# Shaping a nanobody against flavodoxin

An aspartate on a helix of the target, a flavodoxin from Bacillota, meets a tyrosine, an arginine and a tryptophan of the starting nanobody. All structures and binding effects here are computed predictions, not experimental measurements.

Target sequence: MKILIVFVSSHGTTEKAAHILCDFLDGNVEIVDLNMNAHLDLTPYDGVIIGASIHGGLISRKEKKFISKNIDTLSTKKIGLFLCCMREGEEAVEQFEHAFPKELRDIALTSGLFGGEFIFSKMNMLEKMIVKKVSGETDDISKLDVGLIKEFARQFNAEILCDI

Starting binder: QVQLVESGGGLVQAGGSLRLSCAASGSIPSDNTMGWYRQAPGKQRELVATISSTGIIDYADSVKGRFTISRDNAKNTVYLQMNSLKPEDTAVYYCRHQQRPRGVTSVYWGQGTQVTVSS

Here is the predicted structure of the unmutated complex.
């Protein structure tokens, strides 16, 4: 059993979530930052988990290109999707549905909303100003929910191991 | 690719000791981290101990002072000495190998070895 976790992270939260998730997955895992790896062959993987965060209401252009380029291959794999965002409840669900195209969401066996973080030391001046204006926060805050990450892994493991 | 072979599990009475071994083979970069995780029935897998190729060690609080991790880099083998075992230590123990060549994190697991501590 071989699992790919692929992500793009600007401030490290999605990467942090991917590494936490890895510890709870059954099977061998590769974690790949699309910013660092231009060439990615999906053939070796039985499962693919796509992790994203929201910046300016959108996921990264690299993740959109990865998804569109590989959608036919992804449909042959066990798929999980997760989003790291600071919105909660219905707003978080709306961001998830806006971030991932319906075609991908329809084939995903497991989906998760892991929460997010504001890590001000990782932000430029404009990002800090926007976050302060929109959220009112001026200090680092983490709403990353390890319990939801564990539950996502449990569900994904069940889909990967269903022939036992 | 990396293959992990675990040994040393078994049944032991409370207060006893066991020593686990895990040998890694295959494509093993010099910079890696190996360790042990465990999973009790009905629970999710948890960290026990890790050791980097440069000797950086981390222990779970629940085992600190009772368990000792060590490694032999020449044999690509990690060891877990488990002393003063408690019934709460009963679990399947999994060897974990992590490497990060060229920024890609790869994580491999062993098949697990059962440790049972009877009261």
């Amino acid at each position: 059993m071989k699992i790919l976790i692929v992500f793009v992270s600007s401030h490290g939260t999605t990467e942090k979530a991917a590494h936490i998730l890895c510890d709870f997955l059954d099977g061998n895992v590769e974690i790949v930052d699309l910013n660092m790896n231009a060439h990615l062959d999906l053939t070796p993987y039985d499962g693919v988990i796509i992790g994203a965060s929201i910046h300016g209401g959108l996921i990264s252009r690299k993740e959109k290109k990865f998804i569109s380029k590989n959608i036919d291959t992804l449909s042959t794999k066990k798929i999980g999707l997760f989003l790291c965002c600071m919105r909660e409840g219905e707003e978080a669900v709306e961001q998830f549905e806006h971030a991932f195209p319906k075609e991908l969401r329809d084939i995903a066996l497991t989906s998760g909303l892991f929460g997010g973080e504001f890590i001000f030391s990782k932000m430029n001046m404009l990002e800090k100003m926007i976050v302060k204006k929109v959220s009112g926060e001026t200090d680092d805050i983490s709403k990353l929910d390890v319990g939801l990450i564990k539950e996502f892994a449990r569900q994904f493991n069940a889909e990967i191991l269903c022939d036992i | 690719q990396v293959q992990l072979v675990e040994s040393g599990g078994g049944l032991v009475q409370a207060g006893g000791s066991l020593r686990l071994s895990c040998a890694a083979s295959g494509s093993i970069p010099s910079d890696n981290t190996m360790g042990w995780y465990r999973q009790a029935p009905g629970k999710q897998r948890e960290l026990v101990a890790t050791i980097s190729s440069t000797g950086i060690i981390d222990y779970a609080d629940s085992v600190k002072g009772r368990f000792t991790i060590s490694r032999d880099n020449a044999k690509n083998t990690v060891y877990l000495q488990m002393n003063s075992l408690k019934p709460e230590d009963t679990a399947v123990y999994y060897c974990r190998h992590q490497q990060r060549p060229r920024g890609v994190t790869s994580v491999y697991w062993g098949q697990g070895t059962q440790v049972t501590v009877s009261s």

Numbering is sequential along each chain and follows no antibody scheme. The aspartate is target Asp23, and its binder partners are Tyr37, Arg96 and Trp109. Nearby, the binder's third binding loop, CDR3, pairs backbone to backbone with a target strand at Val29 and Ile31. Each step alters the best design so far and is compared with it, and replacements carry forward only where stated.

## Step 1: Ser106 to Trp

Problem: In CDR3, binder Ser106 hydrogen-bonds to target Glu30. What happens with Trp here?

Solution: Predicted affinity falls, and the binder has no reliable placement. The large ring probably fits poorly where a small hydroxyl meets the acid.

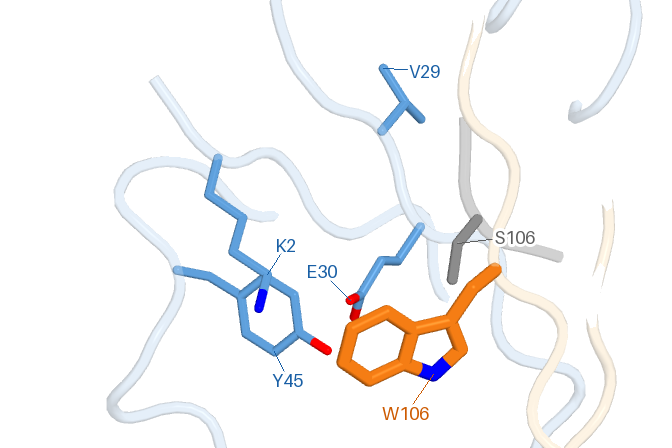
Ser106 to Trp, with the old side chain gray, the new one orange, and target Lys2, Val29, Glu30 and Tyr45 blue. In every panel, a dashed line is a polar contact in that particular model; a bond that most other predictions lack is treated as absent in the text.

## Step 2: Arg102 to Pro

Problem: Binder Arg102, in CDR3, only grazes target Asn37. How does Pro compare?

Solution: Computed binding goes up sharply, and Pro102 is kept. It merely brushes target Met36 and Asn37, but the backbone of binder Gly103 gains hydrogen bonds to target Asn37 and the Asp33 backbone. Proline's ring restricts the chain and may hold its neighbor in position for these bonds.

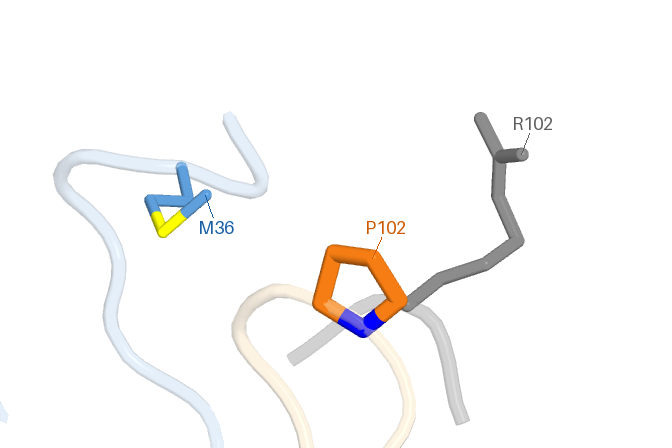
Arg102 to Pro, beside target Met36.

## Step 3: Tyr108 to Arg

Problem: Binder Tyr108 ends CDR3 and rests against target Asn28. What does Arg do there?

Solution: Predicted affinity falls. Arg108 still meets Asn28, but Gln44 in the binder's framework loses contact with target Phe24, so the cost may arise away from the replacement.

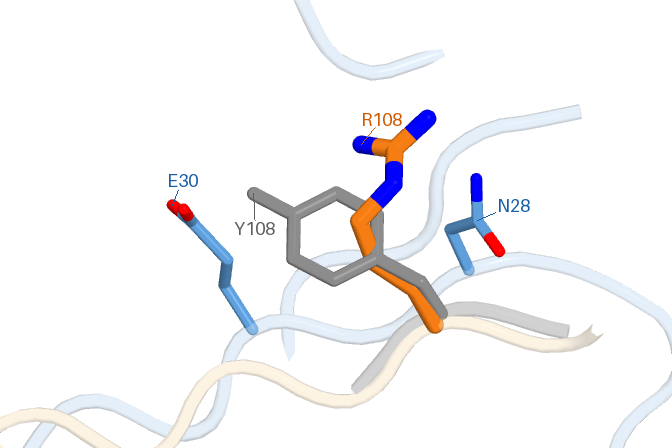
Tyr108 to Arg, with target Asn28 and Glu30.

## Step 4: Tyr108 to Leu

Problem: What if Leu replaces binder Tyr108 against target Asn28?

Solution: Computed binding holds about level, and Tyr stays. Leu keeps the Asn28 contact, while binder Ser106 loses its hydrogen bond to target Glu30. Neither that bond nor an aromatic ring here appears essential.

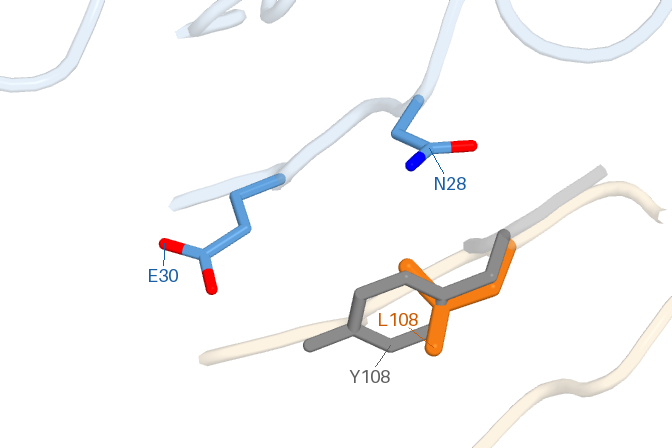
Tyr108 to Leu, with target Asn28 and Glu30.

## Step 5: Pro102 to Val and Thr105 to Lys

Problem: Binder Pro102 brushes target Met36 and Asn37. Thr105, also in CDR3, contacts target His19 and Ile31 and pairs with the Ile31 backbone. What follows when they become Val and Lys, respectively?

Solution: Predicted affinity falls steeply, and no dependable complex emerges. Val may loosen the loop, or the long, charged Lys may disturb strand pairing, but their effects cannot be separated.

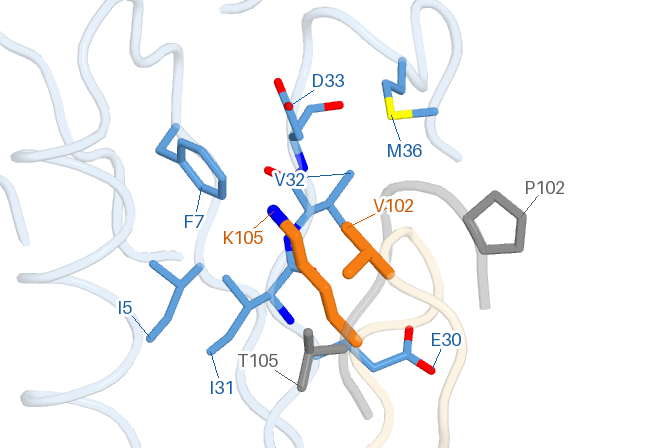
Pro102 to Val and Thr105 to Lys, laid onto the earlier pose, with target residues including Ile31, Asp33 and Met36.

## Step 6: Val104 to Trp and Val107 to Ile

Problem: In the binder's CDR3, Val104 touches target Val32, while Val107 touches target Cys22 and pairs with the Val29 backbone. How do Trp104 and Ile107 fare together?

Solution: Predicted affinity rises, and both carry forward. Trp104 hydrogen-bonds to target Glu30 and lies across Glu30, Val32, Asn37 and Leu40, while Ile107 keeps valine's contacts. Binder Arg100 and Pro102 settle against target His19 and Met36, respectively. Binder Thr105 loses its packing with target Ile31, and binder Ser106 its bond to Glu30. The broad indole ring is a plausible source of the gain, though Ile may contribute.

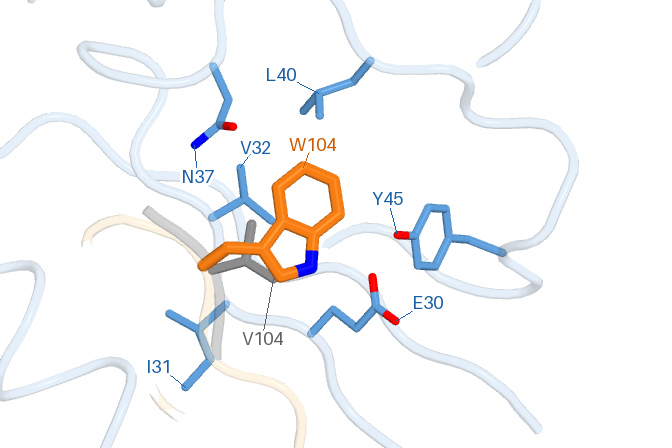
Val104 to Trp, among target Glu30, Ile31, Val32, Asn37, Leu40 and Tyr45.

## Step 7: Trp104 to Gly

Problem: Binder Trp104 covers target Glu30, Val32, Asn37 and Leu40. What is the effect of Gly?

Solution: Computed binding goes down. Gly104 only skims target Ile31 and Val32. Binder Arg100 loses target Glu15 and His19, and binder Pro102 loses target Met36. This suggests that Trp both covers the patch and supports the surrounding loop.

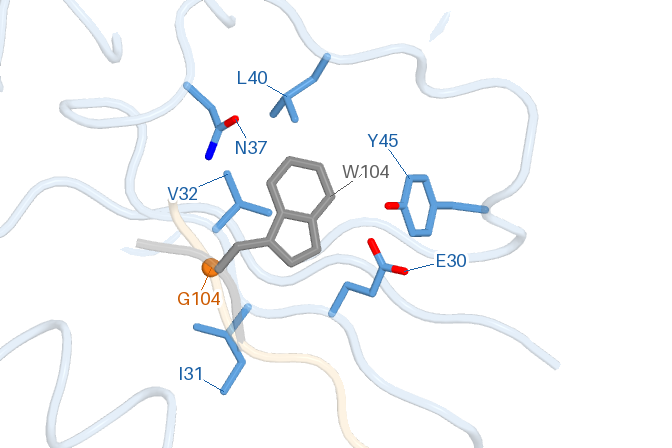
Trp104 to Gly, among target Glu30, Ile31, Val32, Asn37, Leu40 and Tyr45.

## Step 8: Arg96 to Gly and Ile107 to Pro

Problem: In CDR3, binder Arg96 forms a salt bridge with target Asp23, and binder Ile107 meets target Cys22 and the Val29 backbone. What happens with Gly96 and Pro107?

Solution: There is a large fall in predicted affinity, and the binder's position becomes uncertain. Gly cannot form the salt bridge, and Pro lacks the backbone NH used in strand pairing. Either or both could be responsible.

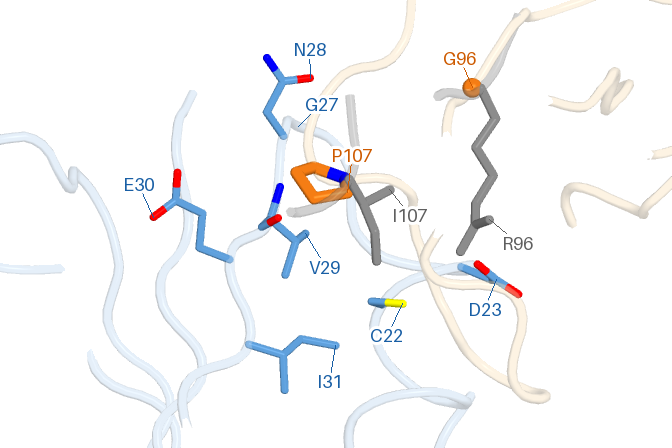
Arg96 to Gly and Ile107 to Pro, laid onto the earlier pose, with target residues including Cys22, Asp23 and Val29.

## Step 9: Arg100 to Ser

Problem: Binder Arg100, in CDR3, makes a salt bridge with target Glu15 and leans on His19. How does Ser compare?

Solution: Predicted affinity is about unchanged, and Arg stays. Ser100 makes no lasting target contact, so the bridge seems to add little, perhaps because water competes for both charges.

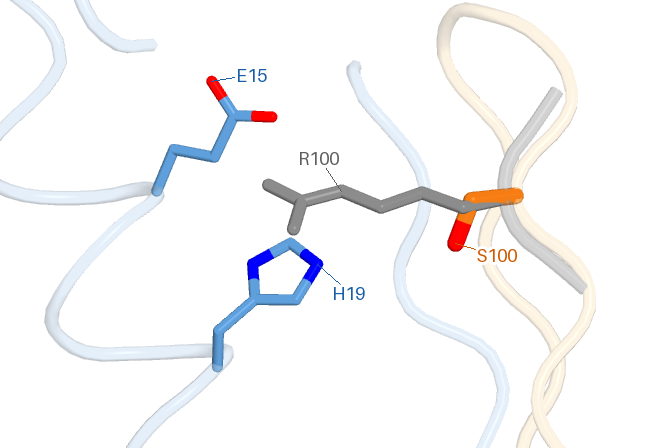
Arg100 to Ser, with target Glu15 and His19.

## Step 10: Gly103 to Met

Problem: The backbone of binder Gly103, in CDR3, hydrogen-bonds to target Asp33 and Asn37. What does Met do here?

Solution: Computed binding goes far down, with no trustworthy arrangement of the complex. A side chain may crowd this close approach, or the loop may need backbone angles that glycine adopts most easily.

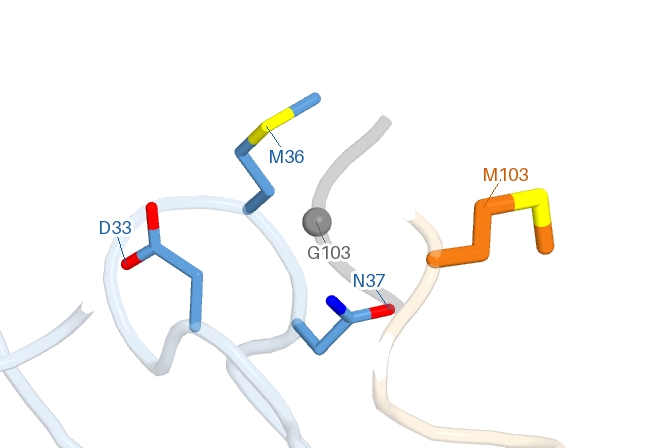
Gly103 to Met, laid onto the earlier pose, with target Asp33, Met36 and Asn37.

## Step 11: Pro102 to Asp

Problem: Binder Pro102 sits against target Met36. What follows from replacing it with Asp?

Solution: Predicted affinity falls sharply. Asp102 only grazes target Asn37, and binder Gly103 loses its backbone bond to target Asp33. Other contacts shift: binder Trp104 hydrogen-bonds to Asn37 instead of target Glu30, which binder Ser106 regains. Losing proline's constraint probably weakens the backbone pairing, and a negative charge may be unwelcome near Asp33.

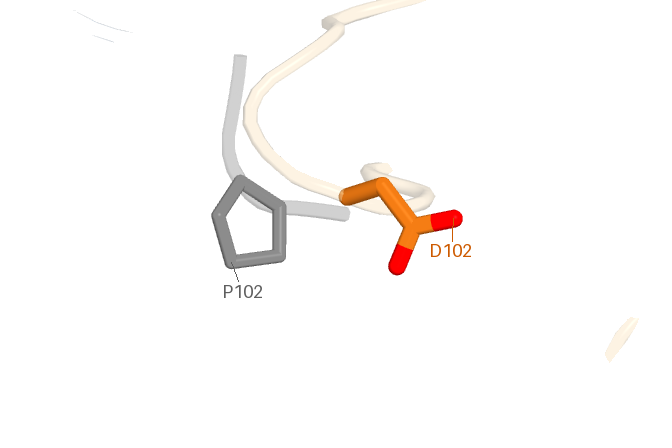
Pro102 to Asp, with the old binder laid onto the new pose and no target residue close enough to draw.

## Step 12: Gly103 to Asn

Problem: Binder Gly103 bonds through its backbone to target Asp33 and Asn37. How does the small, polar Asn fare?

Solution: Computed binding goes down steeply, and the binder cannot be placed with confidence. Since Met and Asn differ in chemistry yet share this result, the position probably has little tolerance for any side chain.

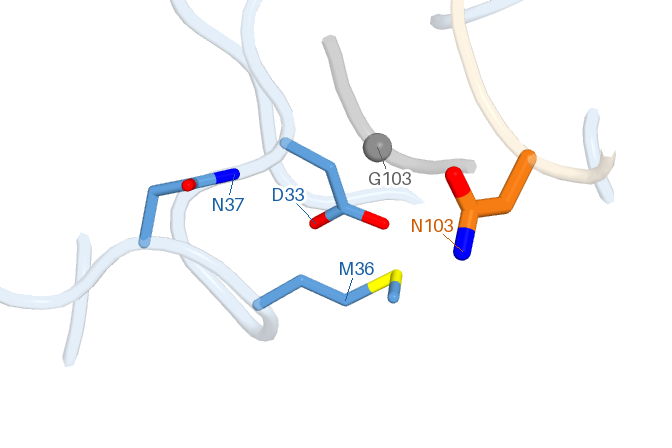
Gly103 to Asn, laid onto the earlier pose, with target Asp33, Met36 and Asn37.

## Step 13: Tyr108 to Phe

Problem: Binder Tyr108 contacts target Asn28. What happens with Phe, the same ring without the hydroxyl?

Solution: Predicted affinity falls. The Asn28 contact persists and binder Ser106 regains its bond to target Glu30, but binder Trp109 no longer rests on target Asp23. Leu also lacks the hydroxyl and is tolerated, so a disturbed framework contact, as with Arg, is the likelier explanation.

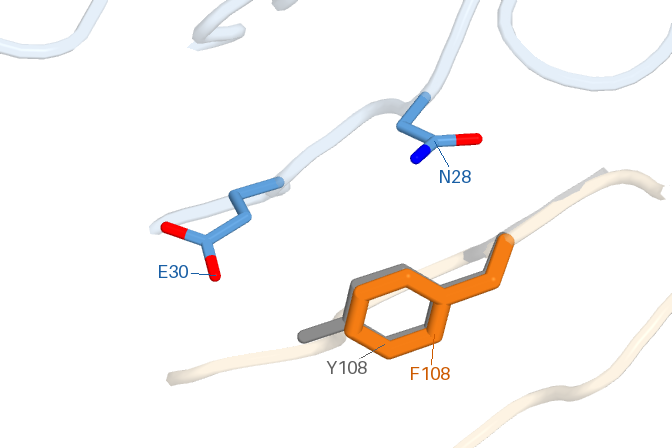
Tyr108 to Phe, with target Asn28 and Glu30.

## Step 14: Pro101 to Thr

Problem: Binder Pro101, in CDR3, has no consistent contact with the target. What does Thr change?

Solution: Computed binding goes up, and Thr101 is kept. It has no consistent contact either, and binder Arg100 stops packing against target His19. The contacts do not explain the gain, though a freer backbone here might ease strain in the loop.

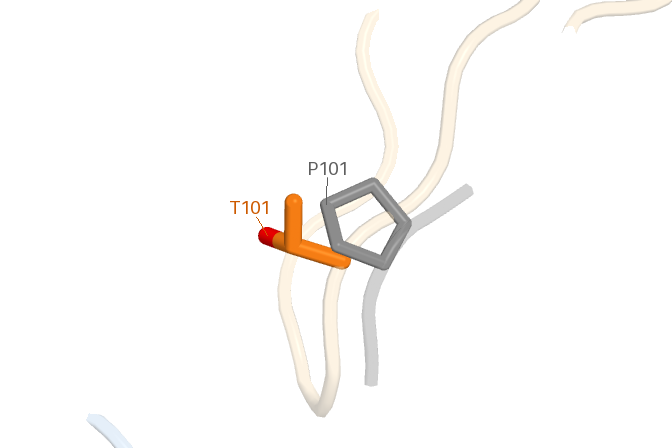
Pro101 to Thr, with no target residue close enough to draw.

## Step 15: Ile57 to Thr

Problem: Binder Ile57 lies in the second binding loop, CDR2, without a regular target partner. How does Thr compare?

Solution: Predicted affinity stays much the same, and Ile remains. Thr57 also finds no partner, which probably explains why its added polarity matters little.

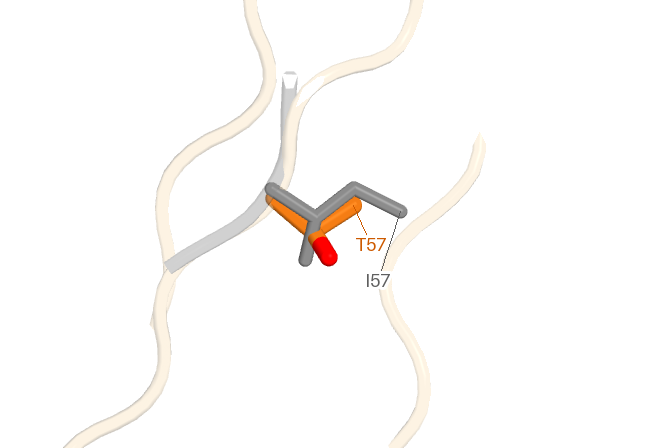
Ile57 to Thr, with no target residue near enough to show.

## Step 16: Pro102 to Leu and Ile107 to Val

Problem: Binder Pro102 touches target Met36, and binder Ile107 meets target Cys22 and the Val29 backbone. What do Leu102 and a return to Val107 do together?

Solution: Computed binding goes down. Both positions keep their partners, so the contacts offer no explanation. Lost rigidity at 102 would fit the earlier steps, but the smaller side chain at 107 could also matter.

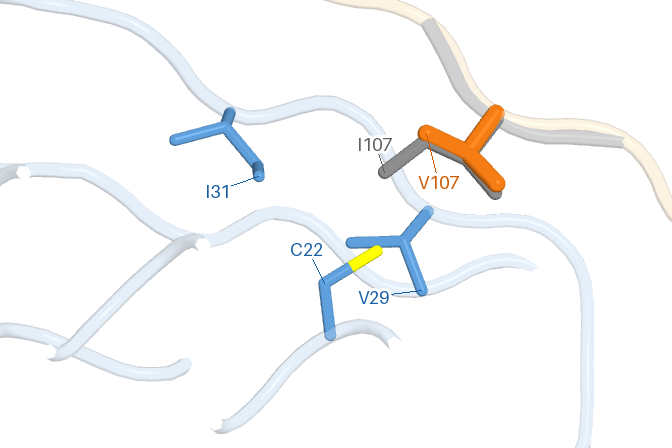
Ile107 to Val, with target Cys22, Val29 and Ile31.

## Step 17: Ser52 to Thr

Problem: Binder Ser52, in CDR2, makes no sustained target contact. What is the effect of Thr?

Solution: There is little change in predicted affinity, and Ser stays. Thr52 likewise does not engage the target, so its extra methyl group presumably has nothing to bury there.

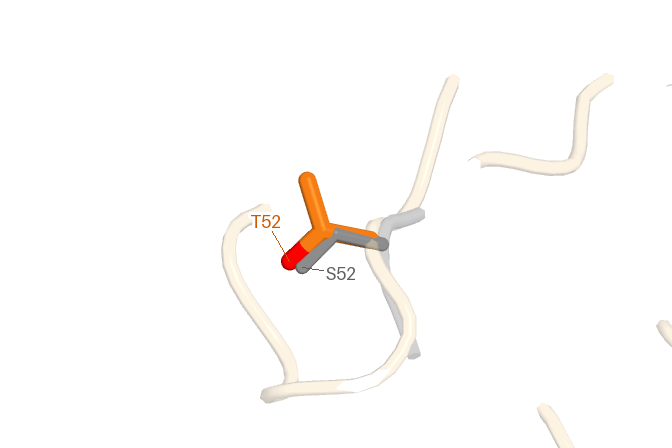
Ser52 to Thr, with no target residue close enough to draw.

## Step 18: Arg100 to Trp and Tyr108 to Phe

Problem: Binder Arg100 now hydrogen-bonds to target His19, and binder Tyr108 lies against target Asn28. How do Trp100 and Phe108 fare?

Solution: Predicted affinity falls. Trp100 finds no stable partner, while Phe108 keeps the Asn28 contact. Phe alone is unfavorable in step 13 and may account for this result, leaving the effect of Trp unknown.

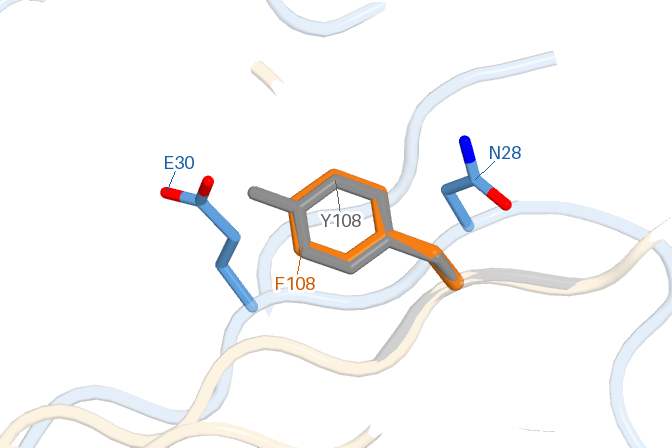
Tyr108 to Phe, beside target Asn28 and Glu30.

## The final design

The best design overall comes from step 14 and carries Pro101 to Thr, Arg102 to Pro, Val104 to Trp and Val107 to Ile. Its predicted affinity is far above that of the start, and its interface is modelled with confidence.

Final binder: QVQLVESGGGLVQAGGSLRLSCAASGSIPSDNTMGWYRQAPGKQRELVATISSTGIIDYADSVKGRFTISRDNAKNTVYLQMNSLKPEDTAVYYCRHQQRTPGWTSIYWGQGTQVTVSS

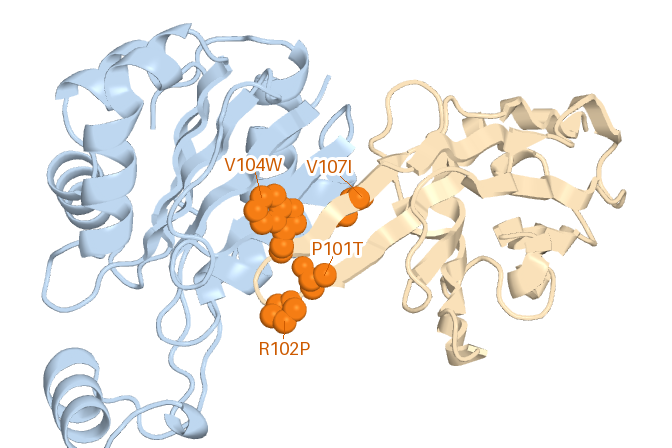
The whole final complex, with the target pale blue, the binder pale orange and side chains that differ from the start as orange spheres.

## What this target wants from a binder

The predictions favor a CDR3 that runs along the target's strand, with binder positions 103, 105 and 107 pairing backbone to backbone with target Asp33, Ile31 and Val29, respectively. In the binder, they favor rigid Pro at 102, Gly at 103 and a broad Trp at 104 that covers target Val32 and Leu40 while bonding to Glu30. Thr is preferred to Pro at 101, for unclear reasons. Thr105 and Ile107 are branched residues suited to a strand, although neither position is tested alone.

Beside the strand, the modelled interface surrounds target Asp23 with binder Tyr37, Arg96 and Trp109, and sets binder Gln44 against target Phe24 and Lys150. Binder position 108 accepts Tyr or Leu, while Ser at 100 and Thr at 52 or 57 make little difference.

The predictions disfavor side chains at binder position 103, Asp at 102, Gly at 104, Trp at 106, and Arg or Phe at 108. They also weigh heavily against Val102 with Lys105 and Gly96 with Pro107, pairs that may disrupt the backbone pairing or the contacts around it.